# A nanobody against a BTB domain-containing protein

The target was a BTB domain-containing protein from Neoptera, possibly a single domain of it: MASPKDPQQFCVRWNSYQSNLQSAFPKLLTNEHFVDVTLACESRMVKCHKVVLSACSAYFEKLLVQNPCQHPIIFMKDMKYWEVQALVDFMYKGEVNVTQDELASLLKAAEALEVRGLCGQQV

The starting nanobody, numbered sequentially along its chain, was: QVQLVESGGGLVQAGASLRLSCAASGSTSGLFVFRAGWYRQAPGKQRELVAAISMLTGRTNYADSVKGRFTISRDRAKNMVYLQMNSLKPEDTAVYYCNFNYVLRGIIEESWGQGTQVTVSS

Modelled complex:
């Protein structure tokens, strides 16, 4: 149904585009390539990517967009290191393994950071 | 997925009150609800958030248009959520939907109710 004015177009699609990107980001995290933000928690540090934190957390999106800095260090007060690491793993992989006893604590931390997929929709 | 059932809607005069309830129906074994909310949709408009509550902390969030008039509350043990709607106005007329965010068998899910009509006449 192309109009007389427009040449016919074709959709060129990379069927594995999503899976390719999904596998790439965890490798960048593990190898610490292009990391540009540090989360500091319980005297430990997680180096990660602003773009991933912002895509997966409304809290980080707002914070990082409003306060440009080449490599900010964000202090994660009142959170445990295992919670921060688990949420970062969830942001990069879309899943995380926790025990039943850990689930409520993880979800409270996700709520505080407004992690998409774990804290529900916001206005 | 969990099925949600709303109740408490109806036709009322401006200035009146209504109380909406929402509950999960069916088997709830292994269900962990962590957030619930009420949304509304008037004819010709987009669905909008009215109120939300953390089932974990009790922290609430309200649309500006309903602050001071509506109160969301929860019953954690029964996985129920309520919306007390006071001082109702004609502009509150909409279908009201409840929404739960939960974990069931290791899967994070979202469910919506079928909706309950609230009509406020002048």
């Amino acid at each position: 149904m192309a109009s007389p004015k427009d040449p016919q177009q074709f959709c060129v699609r990379w069927n594995s585009y999503q899976s390719n990107l999904q596998s790439a980001f965890p490798k960048l995290l593990t190898n610490e390539h292009f990391v540009d933000v540090t989360l500091a928690c319980e005297s430990r540090m997680v180096k990660c990517h602003k773009v991933v934190l912002s895509a997966c957390s409304a809290y980080f999106e707002k914070l990082l967009v409003q306060n440009p800095c080449q490599h900010p260090i964000i202090f994660m007060k009142d959170m445990k290191y295992w919670e921060v690491q688990a949420l970062v793993d969830f942001m990069y992989k879309g899943e995380v393994n926790v025990t039943q006893d850990e689930l409520a604590s993880l979800l409270k931390a996700a709520e505080a950071l407004e992690v998409r997929g774990l804290c529900g929709q916001q206005v | 997925q969990v099925q949600l059932v709303e109740s408490g809607g109806g036709l009322v005069q401006a200035g009146a009150s209504l109380r909406l309830s929402c509950a999960a129906s069916g088997s709830t074994s292994g269900l962990f609800v962590f957030r619930a909310g009420w949304y509304r949709q008037a004819p010709g408009k987009q669905r909008e958030l009215v109120a939300a509550i953390s089932m974990l902390t009790g922290r609430t969030n309200y649309a500006d248009s309903v602050k001071g008039r509506f109160t969301i509350s929860r019953d954690r043990a029964k996985n129920m959520v309520y919306l007390q709607m006071n001082s109702l106005k004609p502009e509150d007329t909409a279908v009201y939907y409840c929404n739960f965010n939960y974990v069931l068998r290791g899967i994070i899910e979202e469910s919506w109710g079928q909706g309950t009509q609230v009509t406020v006449s002048s």

All structures and binding outcomes described here came from a model's predictions, and none was measured.

## The binder's loops and the target's tail

In the first round, mutating the binder's glutamate 110 to arginine left it about as likely to bind, by the model, as the starting design, which remained the baseline. In CDR3, Glu110 had only grazed Gln121 in the target's tail, the loop that ends its sequence. Arg110 brushed Gly120 and Gln122 just as lightly. Such marginal contact probably explained why reversing the charge mattered so little.

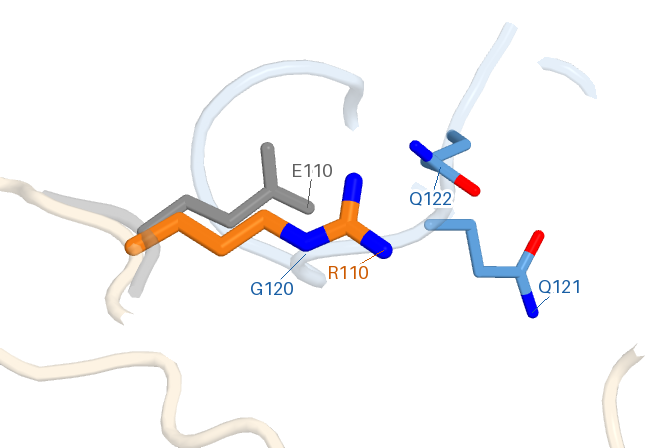
Glutamate 110 to arginine beside target Gly120, Gln121 and Gln122, with the old side chain gray, the new one orange and target residues blue. Only one of the repeated predictions is pictured each time, with dashes for its possible hydrogen bonds; the description keeps to bonds found in a majority of the models.

Round two combined phenylalanine 34 to isoleucine in CDR1 with arginine 59 to tyrosine in CDR2, and the model judged the pair less likely to bind. Phe34 had rested against the target's Leu107, Leu118 and Cys119, bridging helix and tail, while Arg59 had skimmed its Glu111. The mutant could not be placed reliably. Losing the broad aromatic ring was a plausible cause, though the two mutations could not be separated.

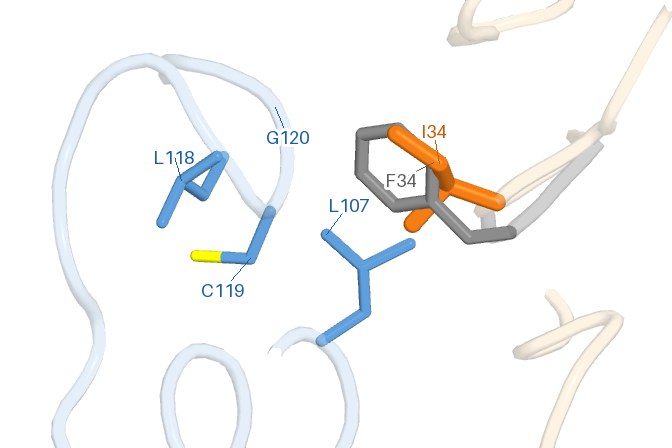
Phenylalanine 34 to isoleucine, with target Leu107, Leu118, Cys119 and Gly120.

Changing valine 103 to methionine in CDR3 also lowered the predicted likelihood of binding. The binder's Val103 had leaned on Leu103 in a target helix, and with methionine no trustworthy arrangement emerged. Both side chains are hydrophobic, so shape may have been the difficulty: valine is compact and branches next to the backbone, whereas methionine is long and flexible.

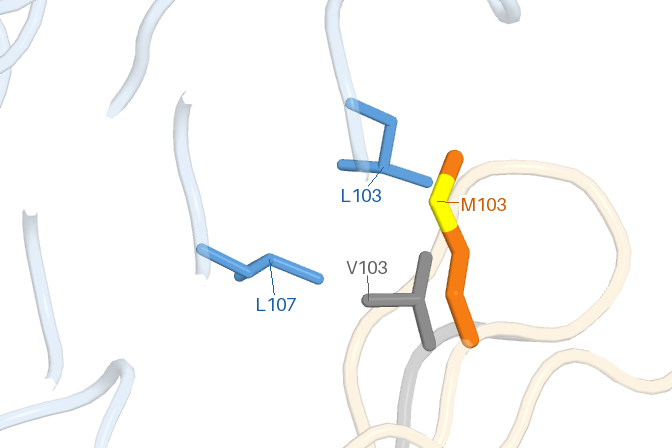
Valine 103 to methionine, with target Leu103 and Leu107.

Round four paired arginine 59 to asparagine with isoleucine 108 to leucine in CDR3; by the model, binding was about as likely as before, and neither was kept. Asn59 stayed at the fringe of the target's Glu111, and Leu108 covered its Phe90 and Leu118 as isoleucine had, suggesting that either isomer suited this nonpolar patch. Elsewhere, the binder's Arg35 lost its hydrogen bond to the backbone of target Gln121, and framework Leu49 parted from target Val123.

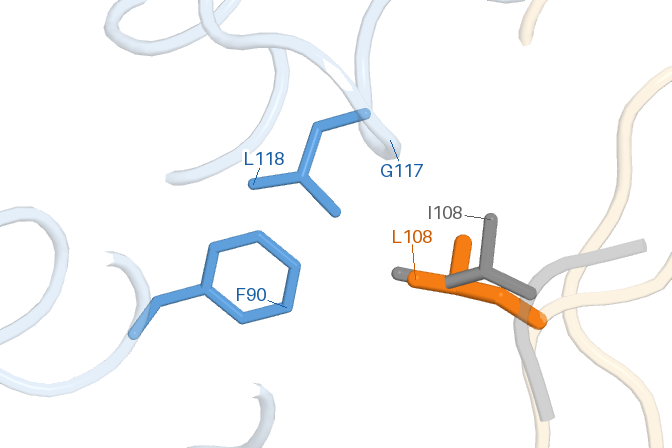
Isoleucine 108 to leucine, with target Phe90, Gly117 and Leu118.

## The helical face and its borders

With leucine 56 to arginine in CDR2, the binder became less likely to bind, according to the model. Leu56 had lain across the target's Leu107 and Lys108; lysine's hydrocarbon stem can serve as a nonpolar surface despite its charged tip. The mutant had no dependable placement. Arginine presumably fitted badly because it brought a positive charge to a greasy spot beside another positive charge.

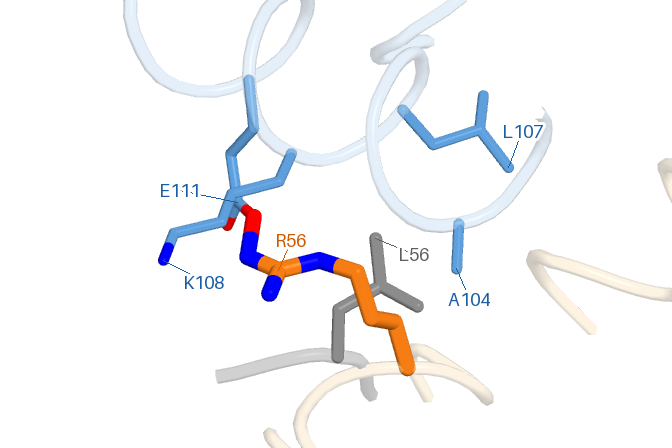
Leucine 56 to arginine, with target Ala104, Leu107, Lys108 and Glu111.

Round six introduced phenylalanine 32 to tyrosine in CDR1 and asparagine 101 to histidine in CDR3, with no clear shift in the modelled chance of binding. Tyr32 retained the ring's contacts with the target's Leu103, Ala104 and Leu107, and His101 met its Gly120 as asparagine had. The binder's Arg35 again lost its bond to the backbone of target Gln121. The baseline stayed unchanged.

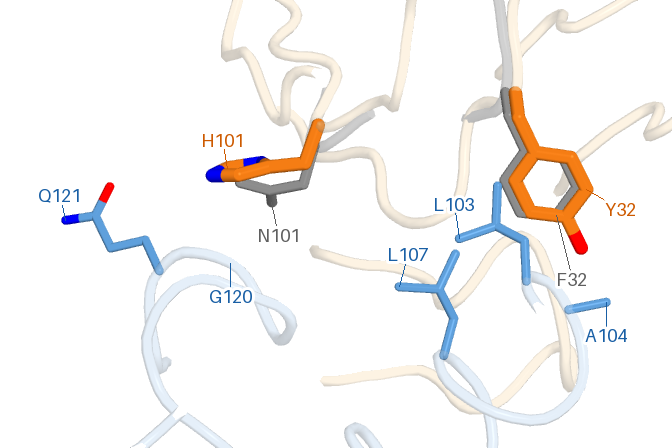
Phenylalanine 32 to tyrosine and asparagine 101 to histidine, with target Leu103, Ala104, Leu107, Gly120 and Gln121.

Valine 103 to methionine returned alongside isoleucine 108 to histidine, giving a design the model rated less likely to bind. The original residues had held CDR3 against the target's Leu103, Phe90 and Leu118, and the double mutant could not be positioned with confidence. A polar ring might have suited that surface poorly, but methionine alone had already been unfavorable, so histidine's share was unknown.

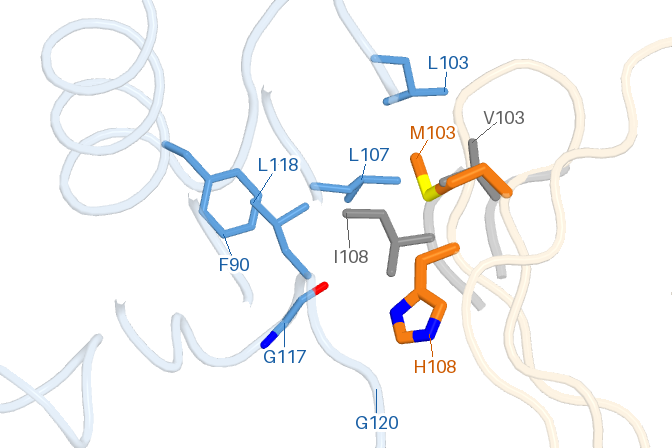
Isoleucine 108 to histidine and valine 103 to methionine, with target Phe90, Leu103, Leu107, Gly117, Leu118 and Gly120.

## The tail's backbone and the hydrophobic surface beside it

In round eight, arginine 35 to lysine in CDR1 made binding neither more nor less likely, by the model, and was not adopted. Arg35 had lain against the target's Gly120 and hydrogen-bonded to the backbone of Cys119 and Gln121. Lys35 preserved only the bond to Gln121. A long, positively charged hydrogen-bond donor seemed sufficient, even without arginine's full set of contacts.

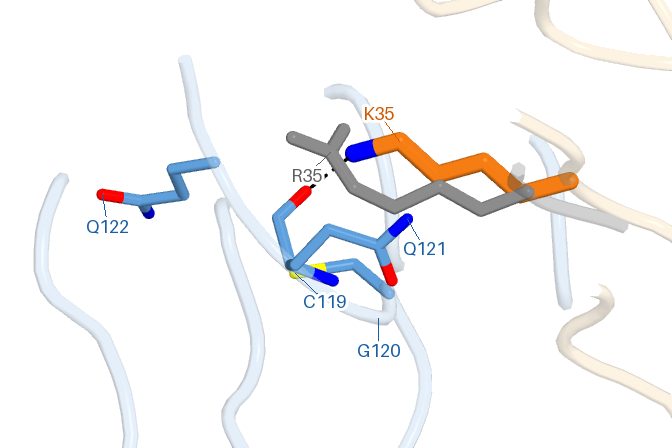
Arginine 35 to lysine, with target Cys119, Gly120, Gln121 and Gln122.

Mutating valine 103 to isoleucine made the binder more likely to bind, by the model, and set a new baseline. Where valine had reached only the target's Leu103, isoleucine also met Leu107. It adds a carbon while keeping the branch next to the backbone that methionine lacks, so it probably covered more of the helix without giving up a firm shape.

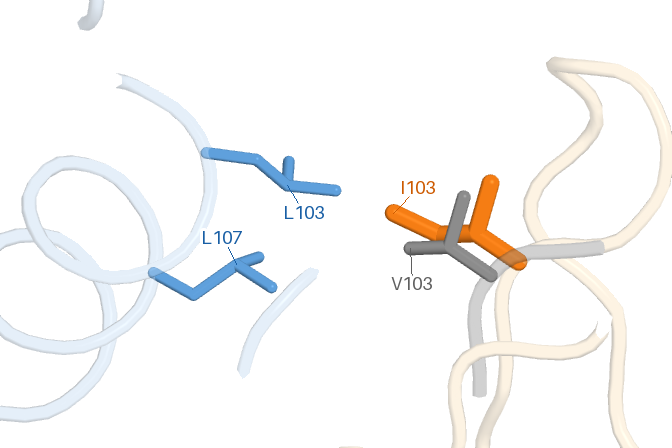
Valine 103 to isoleucine, with target Leu103 and Leu107.

Against this baseline, isoleucine 108 to threonine reduced the computed likelihood of binding. The binder's Ile108 had nestled among the target's Phe90, Gly117 and Leu118. Threonine gave up that packing and formed a hydrogen bond to the backbone of Gly117. The bond apparently did not repay the lost hydrophobic contact, which leucine had preserved.

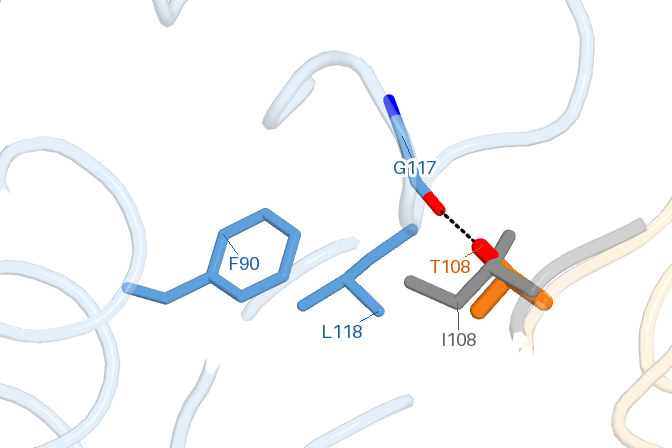
Isoleucine 108 to threonine, with target Phe90, Gly117 and Leu118.

## CDR1 and CDR2 along the helix and tail

Round eleven brought together phenylalanine 32 to tyrosine and arginine 59 to asparagine. The model found this design more likely to bind, and both mutations entered the baseline. The contacts did not explain the gain: Tyr32 sat against the target's Leu103 and Leu107 just as phenylalanine had, and Asn59, like arginine, only skirted Glu111. Each had appeared earlier in a different, neutral pair, and neither could be credited alone.

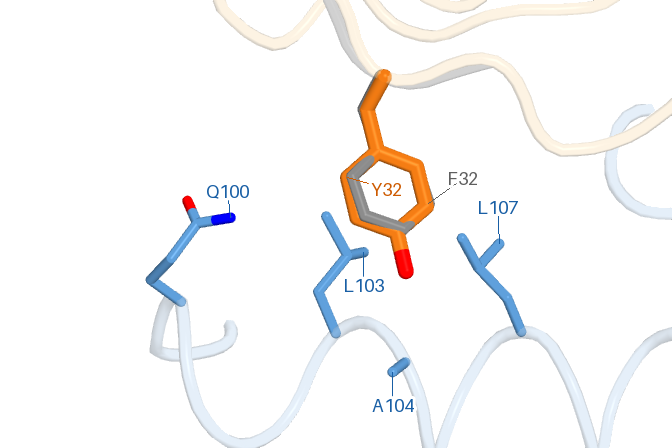
Phenylalanine 32 to tyrosine, with target Gln100, Leu103, Ala104 and Leu107.

When tyrosine 32 to arginine followed, binding became less likely in the prediction. Arg32 still reached the target's Leu103 but lost Leu107. Phenylalanine and tyrosine had each spanned both leucines, which suggested that a flat aromatic face served here better than a flexible, charged chain.

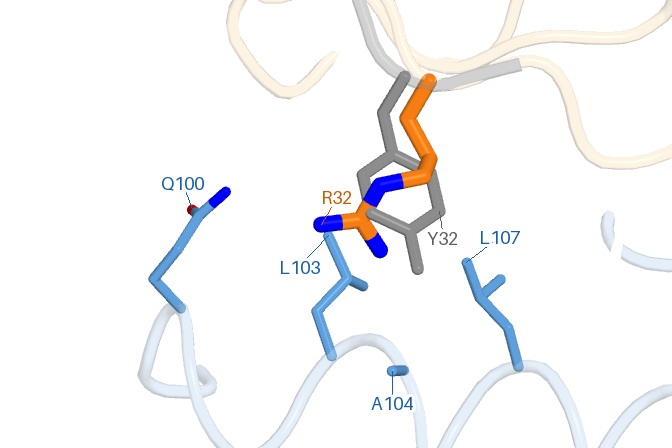
Tyrosine 32 to arginine, with target Gln100, Leu103, Ala104 and Leu107.

Leucine 56 to arginine, repeated on the current baseline, left the binder far less likely to bind, by the model. Leucine had still been resting on the target's Leu107 and Lys108, and again the mutant yielded no credible complex. The same direction in two backgrounds strengthened the inference that a positive charge did not belong on this part of the helix.

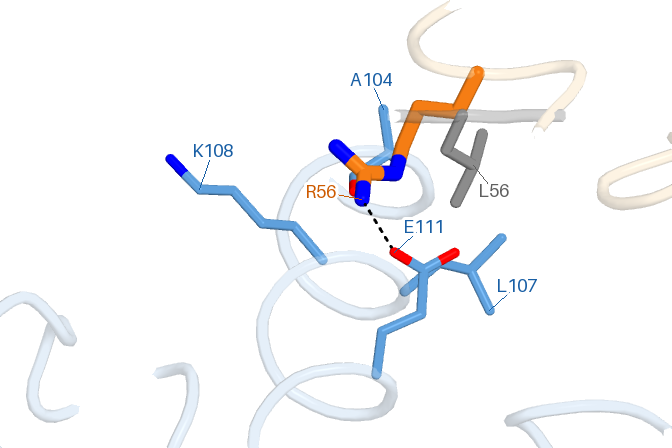
Leucine 56 to arginine in the updated baseline, with target Ala104, Leu107, Lys108 and Glu111.

In round fourteen, phenylalanine 34 to tyrosine gave a binder that the model considered less likely to bind. Tyr34 kept the contacts with the target's Leu107 and Leu118 and even added a hydrogen bond to the Leu118 backbone, so the contacts alone did not account for the decline. Perhaps shielding the hydroxyl from water cost more than the bond returned. With the earlier isoleucine variant, this hinted that the site preferred a wholly nonpolar ring.

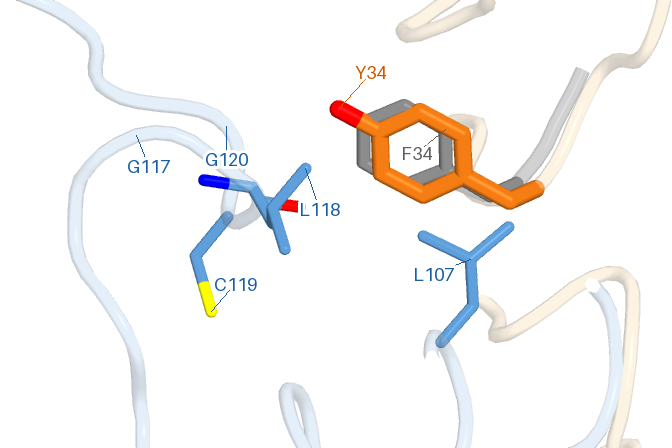
Phenylalanine 34 to tyrosine, with target Leu107, Gly117, Leu118, Cys119 and Gly120.

Leucine 31 to methionine in CDR1, made with serine 54 to alanine in CDR2, raised the modelled likelihood of binding, and both were carried forward. Neither residue at position 31 touched the target consistently, and Ala54 merely brushed target Glu111, to which serine had hydrogen-bonded. However, the binder's Thr57 now pressed against Glu111, and its Leu49 against target Gln121 and Gln122. A small resettling of the interface may have helped, though which mutation caused it was unresolved.

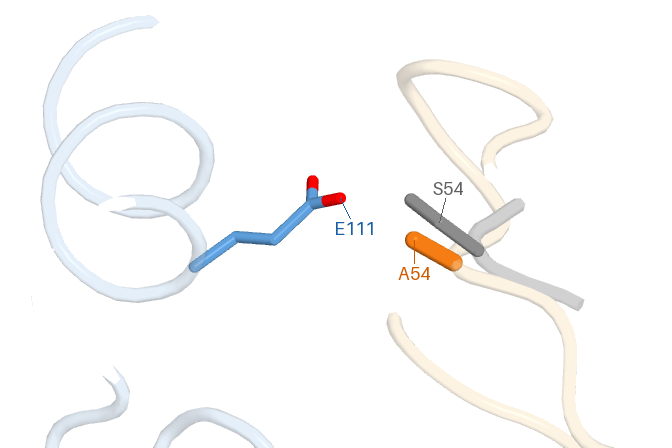
Serine 54 to alanine, with target Glu111.

Round sixteen joined arginine 35 to threonine with leucine 56 to serine, and by the model the result was less likely to bind. Thr35 stayed against the target's Gly120 and Gln121 but lost the backbone bond to Gln121. Ser56 only grazed its Ala104 and Lys108, where leucine had covered both and Leu107 too. The binder's Asn101 gained contact with target Gly120, while Leu49 lost target Gln121 and Gln122. Either shortened side chain could have been responsible, and neither was kept.

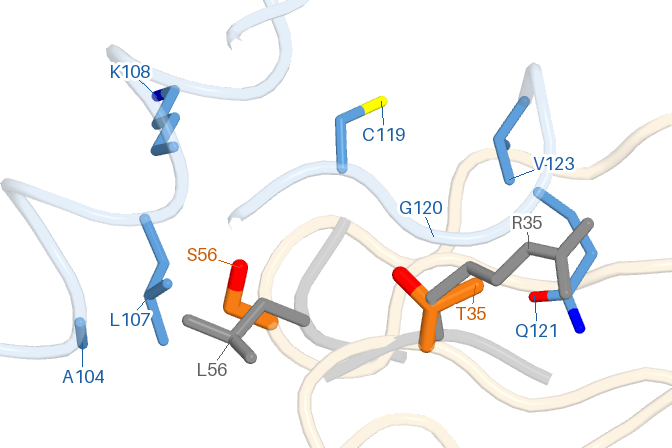
Arginine 35 to threonine and leucine 56 to serine, with target Ala104, Leu107, Lys108, Cys119, Gly120, Gln121 and Val123.

## The interface as a whole

The best design was the baseline from round fifteen, carrying Met31, Tyr32, Ala54, Asn59 and Ile103. By the model it was far more likely to bind than the starting nanobody, although its interface was predicted with only moderate confidence.

Its sequence was: QVQLVESGGGLVQAGASLRLSCAASGSTSGMYVFRAGWYRQAPGKQRELVAAIAMLTGNTNYADSVKGRFTISRDRAKNMVYLQMNSLKPEDTAVYYCNFNYILRGIIEESWGQGTQVTVSS

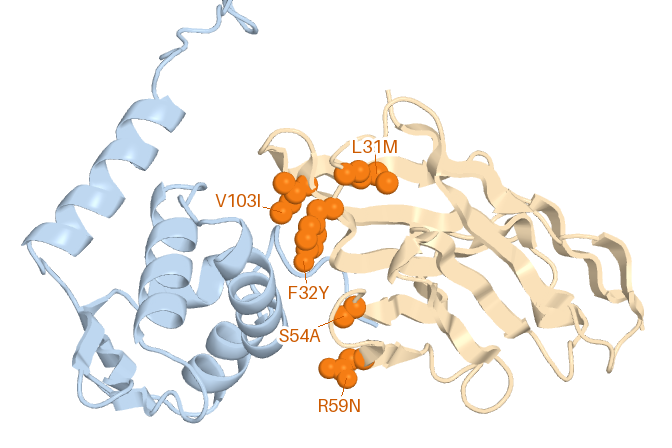
The whole final complex, with the target pale blue, the binder pale orange and side chains that differ from the start as orange spheres.

Above all, the predictions favored hydrophobic cover for the target's Leu103, Leu107, Phe90 and Leu118. On the binder, that meant an aromatic ring at 32, phenylalanine at 34, leucine at 56, isoleucine at 103, and isoleucine or leucine at 108. In the final model, Ile103 retained target Leu103, though its contact with Leu107 did not persist.

Polar groups suited the margins. A long donor at binder position 35, arginine or lysine, reached the backbone of target Gln121. In the final complex, Thr57 and Asn59 hydrogen-bonded to target Glu111, while framework Tyr39, Leu49 and Asn61 held the tail from Gln121 to Val123, although most of these positions were never varied.

The predictions argued against arginine at binder positions 32 and 56, methionine at 103, tyrosine at 34 and threonine at 108. Those last two each added a hydrogen bond and still fared worse: on this target's hydrophobic surface, the model favored a well-shaped nonpolar side chain over an extra polar contact.